Researcher: How does a nanobody grip a site where exposed greasy side chains sit among charges and bare backbone groups, each wanting a different partner? The target is a bacterial Rap1a immunity protein domain-containing protein.

Target sequence: MKRILAAVVIIMACASNSGAEETFKTVSLSSYLESRDNGGASFELIKSFVNGVADGYSWANIDTEGTWGKQFFCPPEHLAVSRDDYLDILDEYIKRNKGWLADDTPIQPIMIKSLIDEFPCKR

Starting nanobody: QVQLVESGGGLVQAGGTLKLSCAASGSISGLNALAWYRQAPGKQRELVASIISVDLTTYADSVKGRFTISKDNAENTLYLRMNSLKPEDTAVYYCKAGEDIGGEDYDYWGQGTQVTVSS

Folding the sequences together gives this model.
Amino acid sequence: MKRILAAVVIIMACASNSGAEETFKTVSLSSYLESRDNGGASFELIKSFVNGVADGYSWANIDTEGTWGKQFFCPPEHLAVSRDDYLDILDEYIKRNKGWLADDTPIQPIMIKSLIDEFPCKR
Amino acid sequence: QVQLVESGGGLVQAGGTLKLSCAASGSISGLNALAWYRQAPGKQRELVASIISVDLTTYADSVKGRFTISKDNAENTLYLRMNSLKPEDTAVYYCKAGEDIGGEDYDYWGQGTQVTVSS
């Protein structure tokens, strides 16, 4: 007669929700800069968010060109802009405009302004 | 050549409200960036609030929810409404205007107005 042993302790499933403690409704300028200075996993999440924002603007720019004949910014070759390039464009814009950008400035309008500044449309 | 003149400062008790005005002498229609700064005694001047696009109002974390920046293009005037004032808000407040974000060569500053919040 053998019972397996058991030890079953089971478990308790405690899932902690690690993603909920960040304020991801939007990323503010101060949150972006703090995460960039600290690095690590929180910065990787914020990089993914920032790259998602930039990619969304790029696809909207393509769609508005095809649908309404308008571009908001004019990159020479869209597929050549890497994820690190978007961050560099954003960081340079922040550096030049630091005296105008308050802490709670959402990163999204900063990103579109940085793309327009980097890739101005001729004409 | 825009001149900026602040007014509306003064002494107020904690919890009180003030409205600062910054009147421009000259057209501000070509000025694409507007801001309020403050400088408390012994501290560096800090950005308090900004208007940087057509309508994007932004705030330092220390004042968000209490202060409101606005403008009136017809009167060439920038405003800062300050509610729920705290002694920590005591400072000289300056308005700033620029032709473009990042163009420090064209930035205009007012002379400042004192705000004193007593406890």

Modeller: Structures and changes in binding here are all computed, not measured. Numbering runs sequentially along each chain, without antibody conventions. At the start, binder A33, A35, L47, K96 and I101 surround target W100, while binder Y37 and S50 hydrogen-bond to the backbone of target G99 and W100. In CDR2, binder S53 bonds to target K113 and binder L56 rests on target P109. Binder K64 forms a salt bridge with target D104.

Researcher: Call the best design so far the parent. Would the swap G98V, in CDR3, make binding worse or better?

Modeller: Far worse, by prediction. Binder G98 only grazes target W100, yet with valine no reliable complex emerges. The loop may need glycine's flexibility or small size.

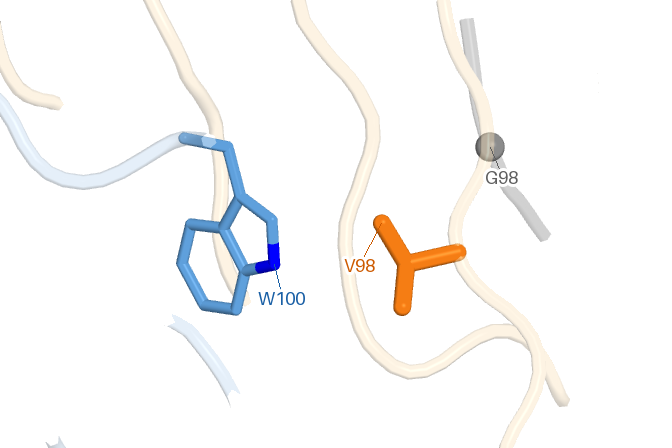
G98V beside target W100, with the old side chain gray, the new one orange and target residues blue. In every panel, a dashed line is a polar contact in that particular model; the text goes by what most predictions agree on, which may be fewer bonds.

Researcher: Compared with the parent, does V54Y in CDR2 improve binding?

Modeller: No, predicted binding declines. Binder V54 has no steady contact, whereas tyrosine lies against target K113, I116 and D117, hydrogen-bonding to D117 and, through backbone, to K113. However, binder S53 loses its bond to K113, which may offset those gains. The starting design remains the parent.

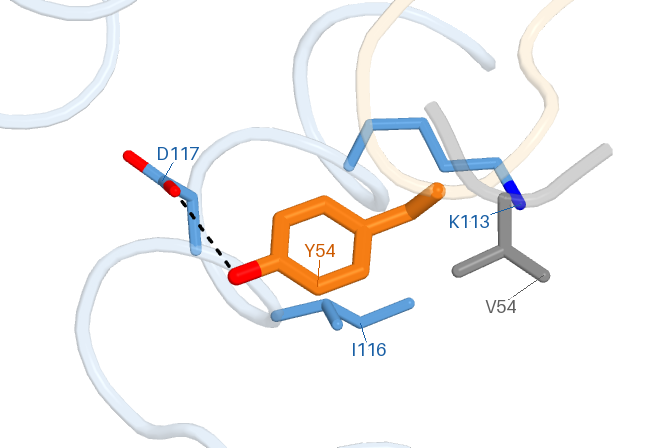
V54Y with target K113, I116 and D117.

Researcher: Is L34P/Y59F/I101L bad news for binding?

Modeller: Yes, predicted binding suffers badly, and the binder's placement becomes uncertain. In the parent, binder L34 brushes target W100, I101 packs against target N97 and W100, and Y59 bonds through its backbone to target D103 and D104. Proline could distort the strand at 34, but no swap can be singled out.

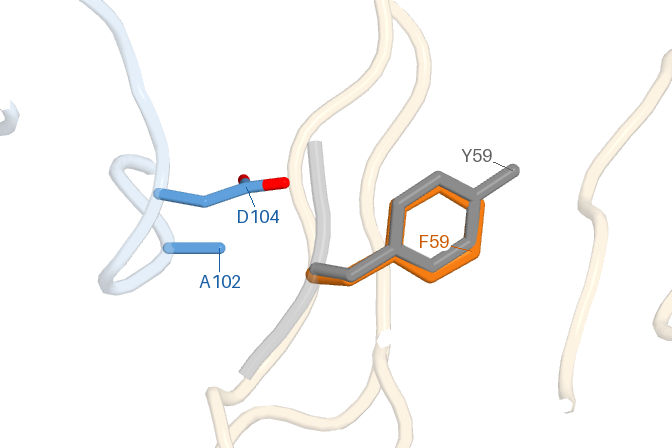
Y59F with target A102 and D104.

Researcher: Is Y59L/A97L/G102W harmful or helpful to the complex?

Modeller: Very harmful in the prediction, which finds no convincing arrangement. Besides changing binder Y59, this step enlarges A97, at the edge of target W100, and G102, whose backbone bonds to target N97. Crowding in CDR3 is one possible cause.

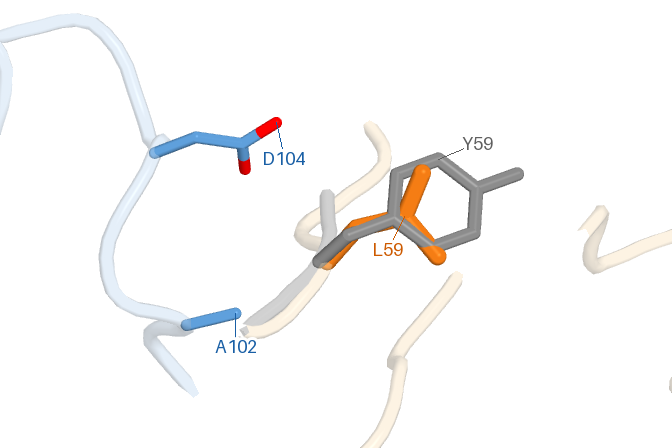
Y59L with target A102 and D104.

Researcher: Could L56A weaken the interaction?

Modeller: Yes, it likely weakens it greatly, leaving no trustworthy docking. Binder L56 leans on target P109, and alanine is probably too short to cover that nonpolar ring.

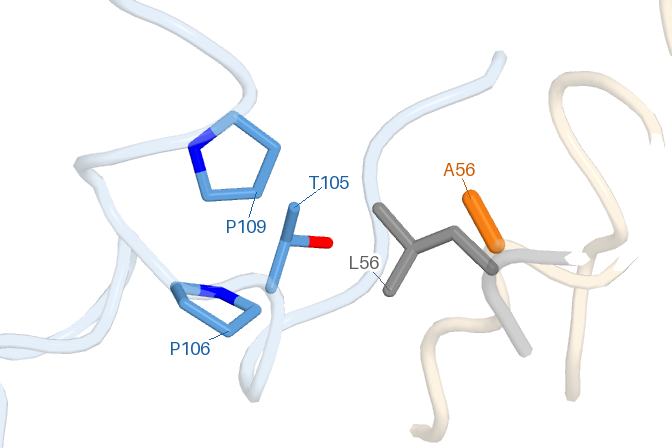
L56A with target T105, P106 and P109.

Researcher: Does L56F enhance binding?

Modeller: Yes, it enhances predicted binding and becomes the parent. Phenylalanine keeps target P109 and also reaches L101, T105, I110 and K113, suggesting that the larger ring fills a hydrophobic patch better. The binder shifts: its I52 meets target L101, D55 pairs with target K113, and T58 bonds to the backbone of target A102. Binder S53 gives up its bond to K113, and Y59 its backbone pairing with target D103 and D104.

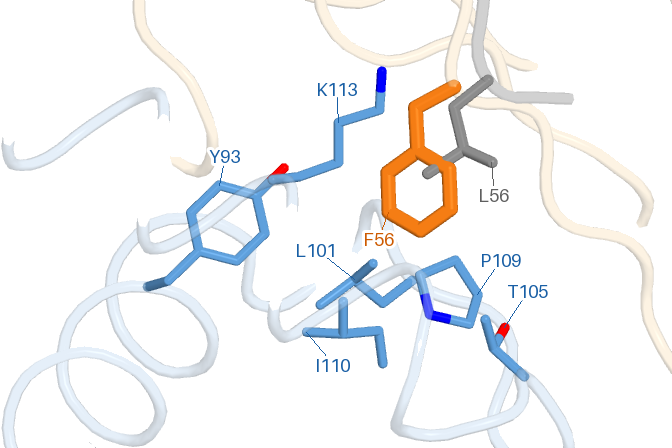
L56F with target L101, T105, P109, I110 and K113.

Researcher: Would G102R make this binder worse or better?

Modeller: Neither, by prediction, so the parent stays. In the shifted complex, binder G102 has no lasting target contact, and arginine finds none either.

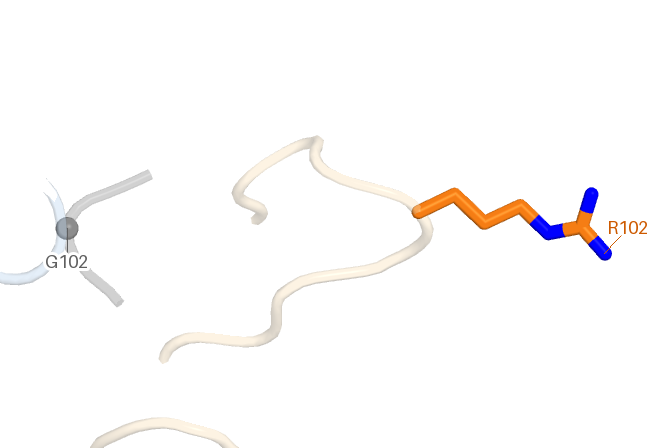
G102R, with no target residue close enough to draw.

Researcher: Does A33K, in CDR1, improve on the parent?

Modeller: Yes, computed binding improves, and the swap is kept. Like alanine, lysine packs against target W100, but it also hydrogen-bonds to the backbone of target R96. Its carbon chain seems to suit the tryptophan while carrying an amine out to a carbonyl near the helix end.

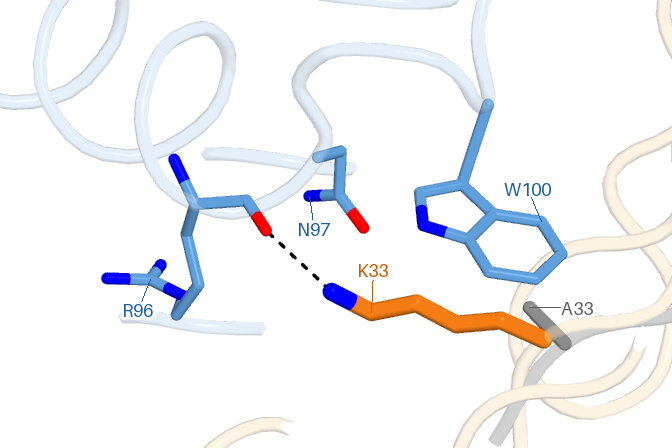
A33K with target R96, N97 and W100.

Researcher: Is K33T/F56Q/D105I bad news?

Modeller: Yes, predicted binding drops sharply, with no dependable fit. Threonine is probably too short for binder K33's bond to target R96, and glutamine puts a polar amide where F56 covers the hydrophobic patch. Binder D105 only skims R96. Their separate effects are unknown.

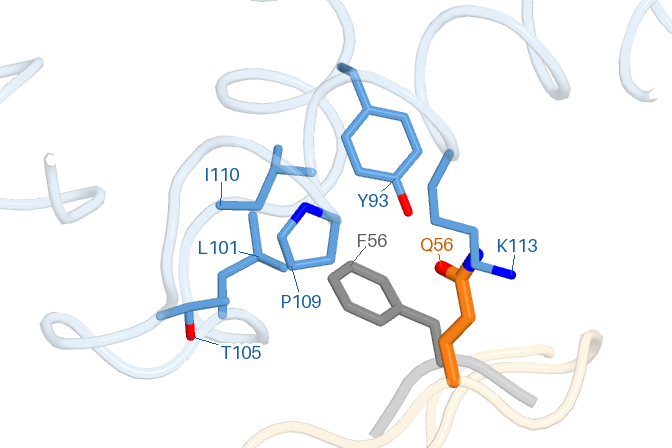
F56Q with target L101, P109, I110 and K113.

Researcher: Is F56D alone harmful or helpful?

Modeller: Severely harmful, as modelled, and the complex no longer settles. The ring lying against target L101, P109, I110 and K113 gives way to a short carboxylate. Even with that lysine nearby, stripping water from a charge in such greasy surroundings is presumably too costly.

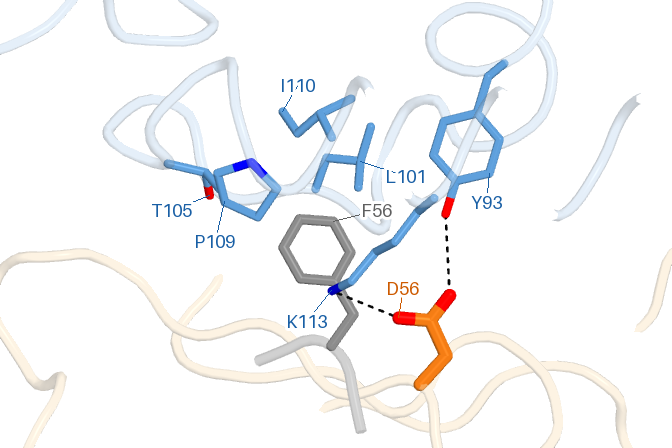
F56D with target L101, P109, I110 and K113.

Researcher: Could L34M/I52L/V54Y weaken the interaction?

Modeller: Unlikely; it should strengthen it, and this becomes the parent. Binder M34 grazes target W100 as leucine does. L52 keeps isoleucine's contacts with target N97 and L101 but leaves W100. Y54 adds packing against target K113 and I116, with a backbone hydrogen bond to K113. Binder K33 gains a bond to target N97, while D55 loses its salt bridge.

Researcher: How does that square with V54Y alone?

Modeller: This parent already lacks binder S53's bond, so tyrosine may cost less here. The benefit could also come from the other swaps, so the credit stays with the group.

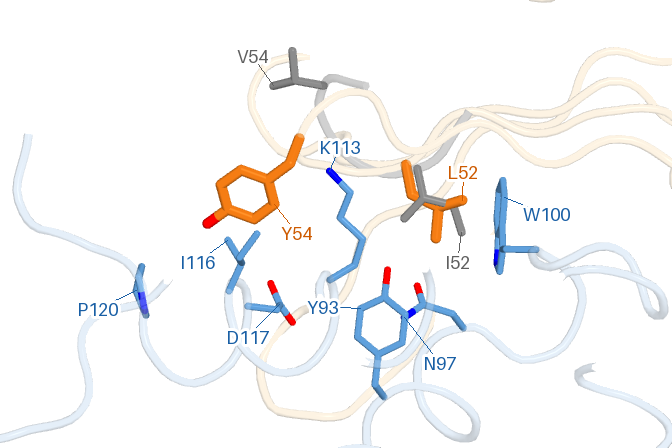
I52L and V54Y with target N97, W100, K113 and I116.

Researcher: Does L52T/T58G/D100N enhance binding?

Modeller: No, it greatly reduces predicted binding, and no credible complex forms. Threonine offers less nonpolar surface than binder L52 for target N97 and L101. Glycine removes the side chain of binder T58, a residue that bonds to target A102 and touches T105. Binder D100 is marginal, near target R96. Either CDR2 loss could matter.

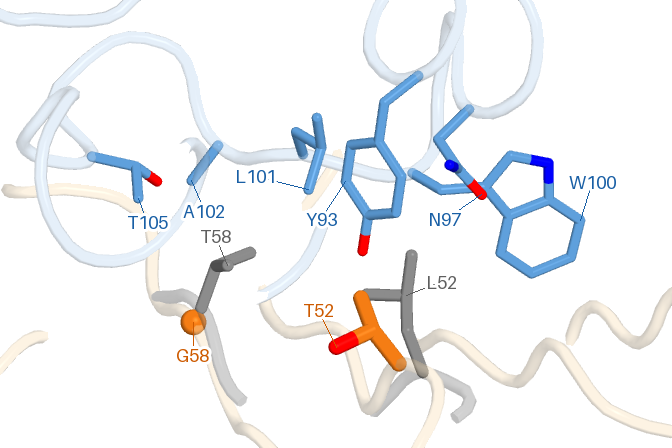
T58G and L52T with target N97, L101, A102 and T105.

Researcher: Would L52P/Y59D/G98S make binding worse or better?

Modeller: Much worse, by prediction, with the docking unresolved. Proline replaces binder L52 against target N97 and L101 and may bend CDR2. Aspartate replaces binder Y59, which now only brushes target A102 and acidic D104. Binder G98, beside target W100, again acquires a side chain. Any of these could be responsible.

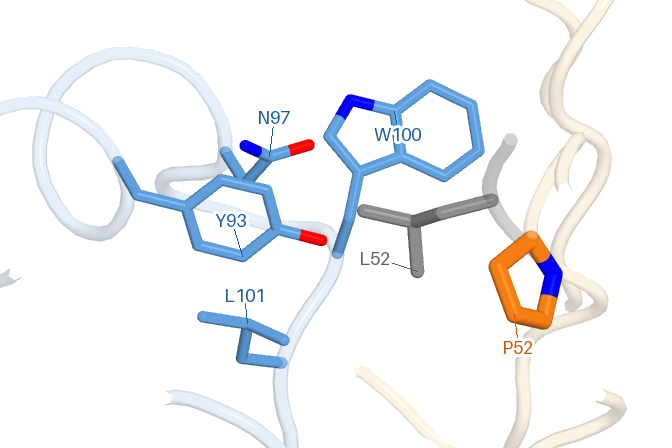
L52P with target Y93, N97, W100 and L101.

Researcher: Against the parent, does L52K/F56E/Y59S improve binding?

Modeller: No, predicted binding declines steeply, without a clear bound position. Binder L52 and F56 both cover target L101, and both become charged, while lightly contacting Y59 shrinks. Burying charge is a plausible penalty, consistent with F56D, though this step cannot isolate it.

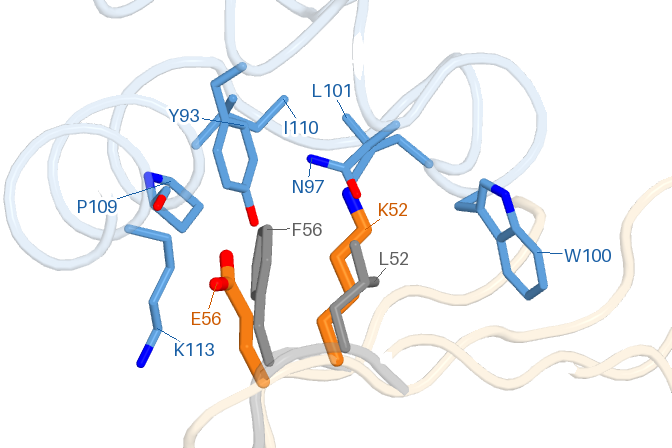
F56E and L52K with target N97, L101, P109, I110 and K113.

Researcher: Is K33Q bad news?

Modeller: Yes, predicted binding suffers, so lysine stays. Glutamine still packs against target W100 but loses the bonds to R96 and N97, perhaps for lack of reach or positive charge. Binder L52 picks up target W100 and F56 picks up T105, but binder D100 comes near the like charge of target D117.

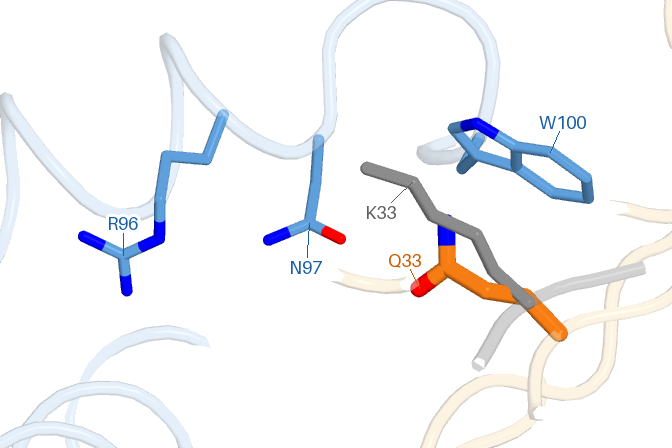
K33Q with target R96, N97 and W100.

Researcher: Which design is best overall?

Modeller: The one carrying A33K/L34M/I52L/V54Y/L56F. It is predicted to bind far better than the start, with a confidently modelled interface.

Final sequence: QVQLVESGGGLVQAGGTLKLSCAASGSISGLNKMAWYRQAPGKQRELVASILSYDFTTYADSVKGRFTISKDNAENTLYLRMNSLKPEDTAVYYCKAGEDIGGEDYDYWGQGTQVTVSS

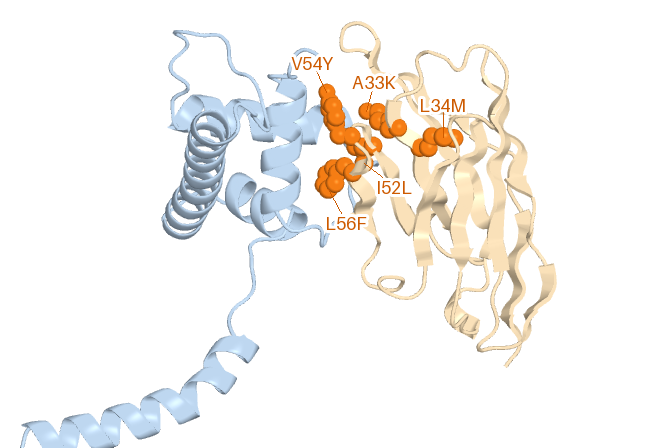
The whole final complex, with the target pale blue, the binder pale orange and side chains differing from the start as orange spheres.

Researcher: What does this target want from a binder?

Modeller: The predictions favor a large nonpolar ring at binder 56, covering target L101, P109, I110 and K113, and lysine at binder 33, lying along target W100 and bonding to R96 and N97. Leucine at 52 and tyrosine at 54 extend the packing, though they are favored only together with M34.

The best model also keeps binder A35, L47 and K96 around target W100, binder Y37, S50 and T58 bonded to the target loop's backbone, and binder K64 paired with target D104. The predictions argue against alanine or aspartate at binder 56, glutamine at 33 and valine at 98. Less certainly, since the evidence comes from combined swaps, they discourage other polar residues at 56, proline or polar residues at 52, and replacing Y59.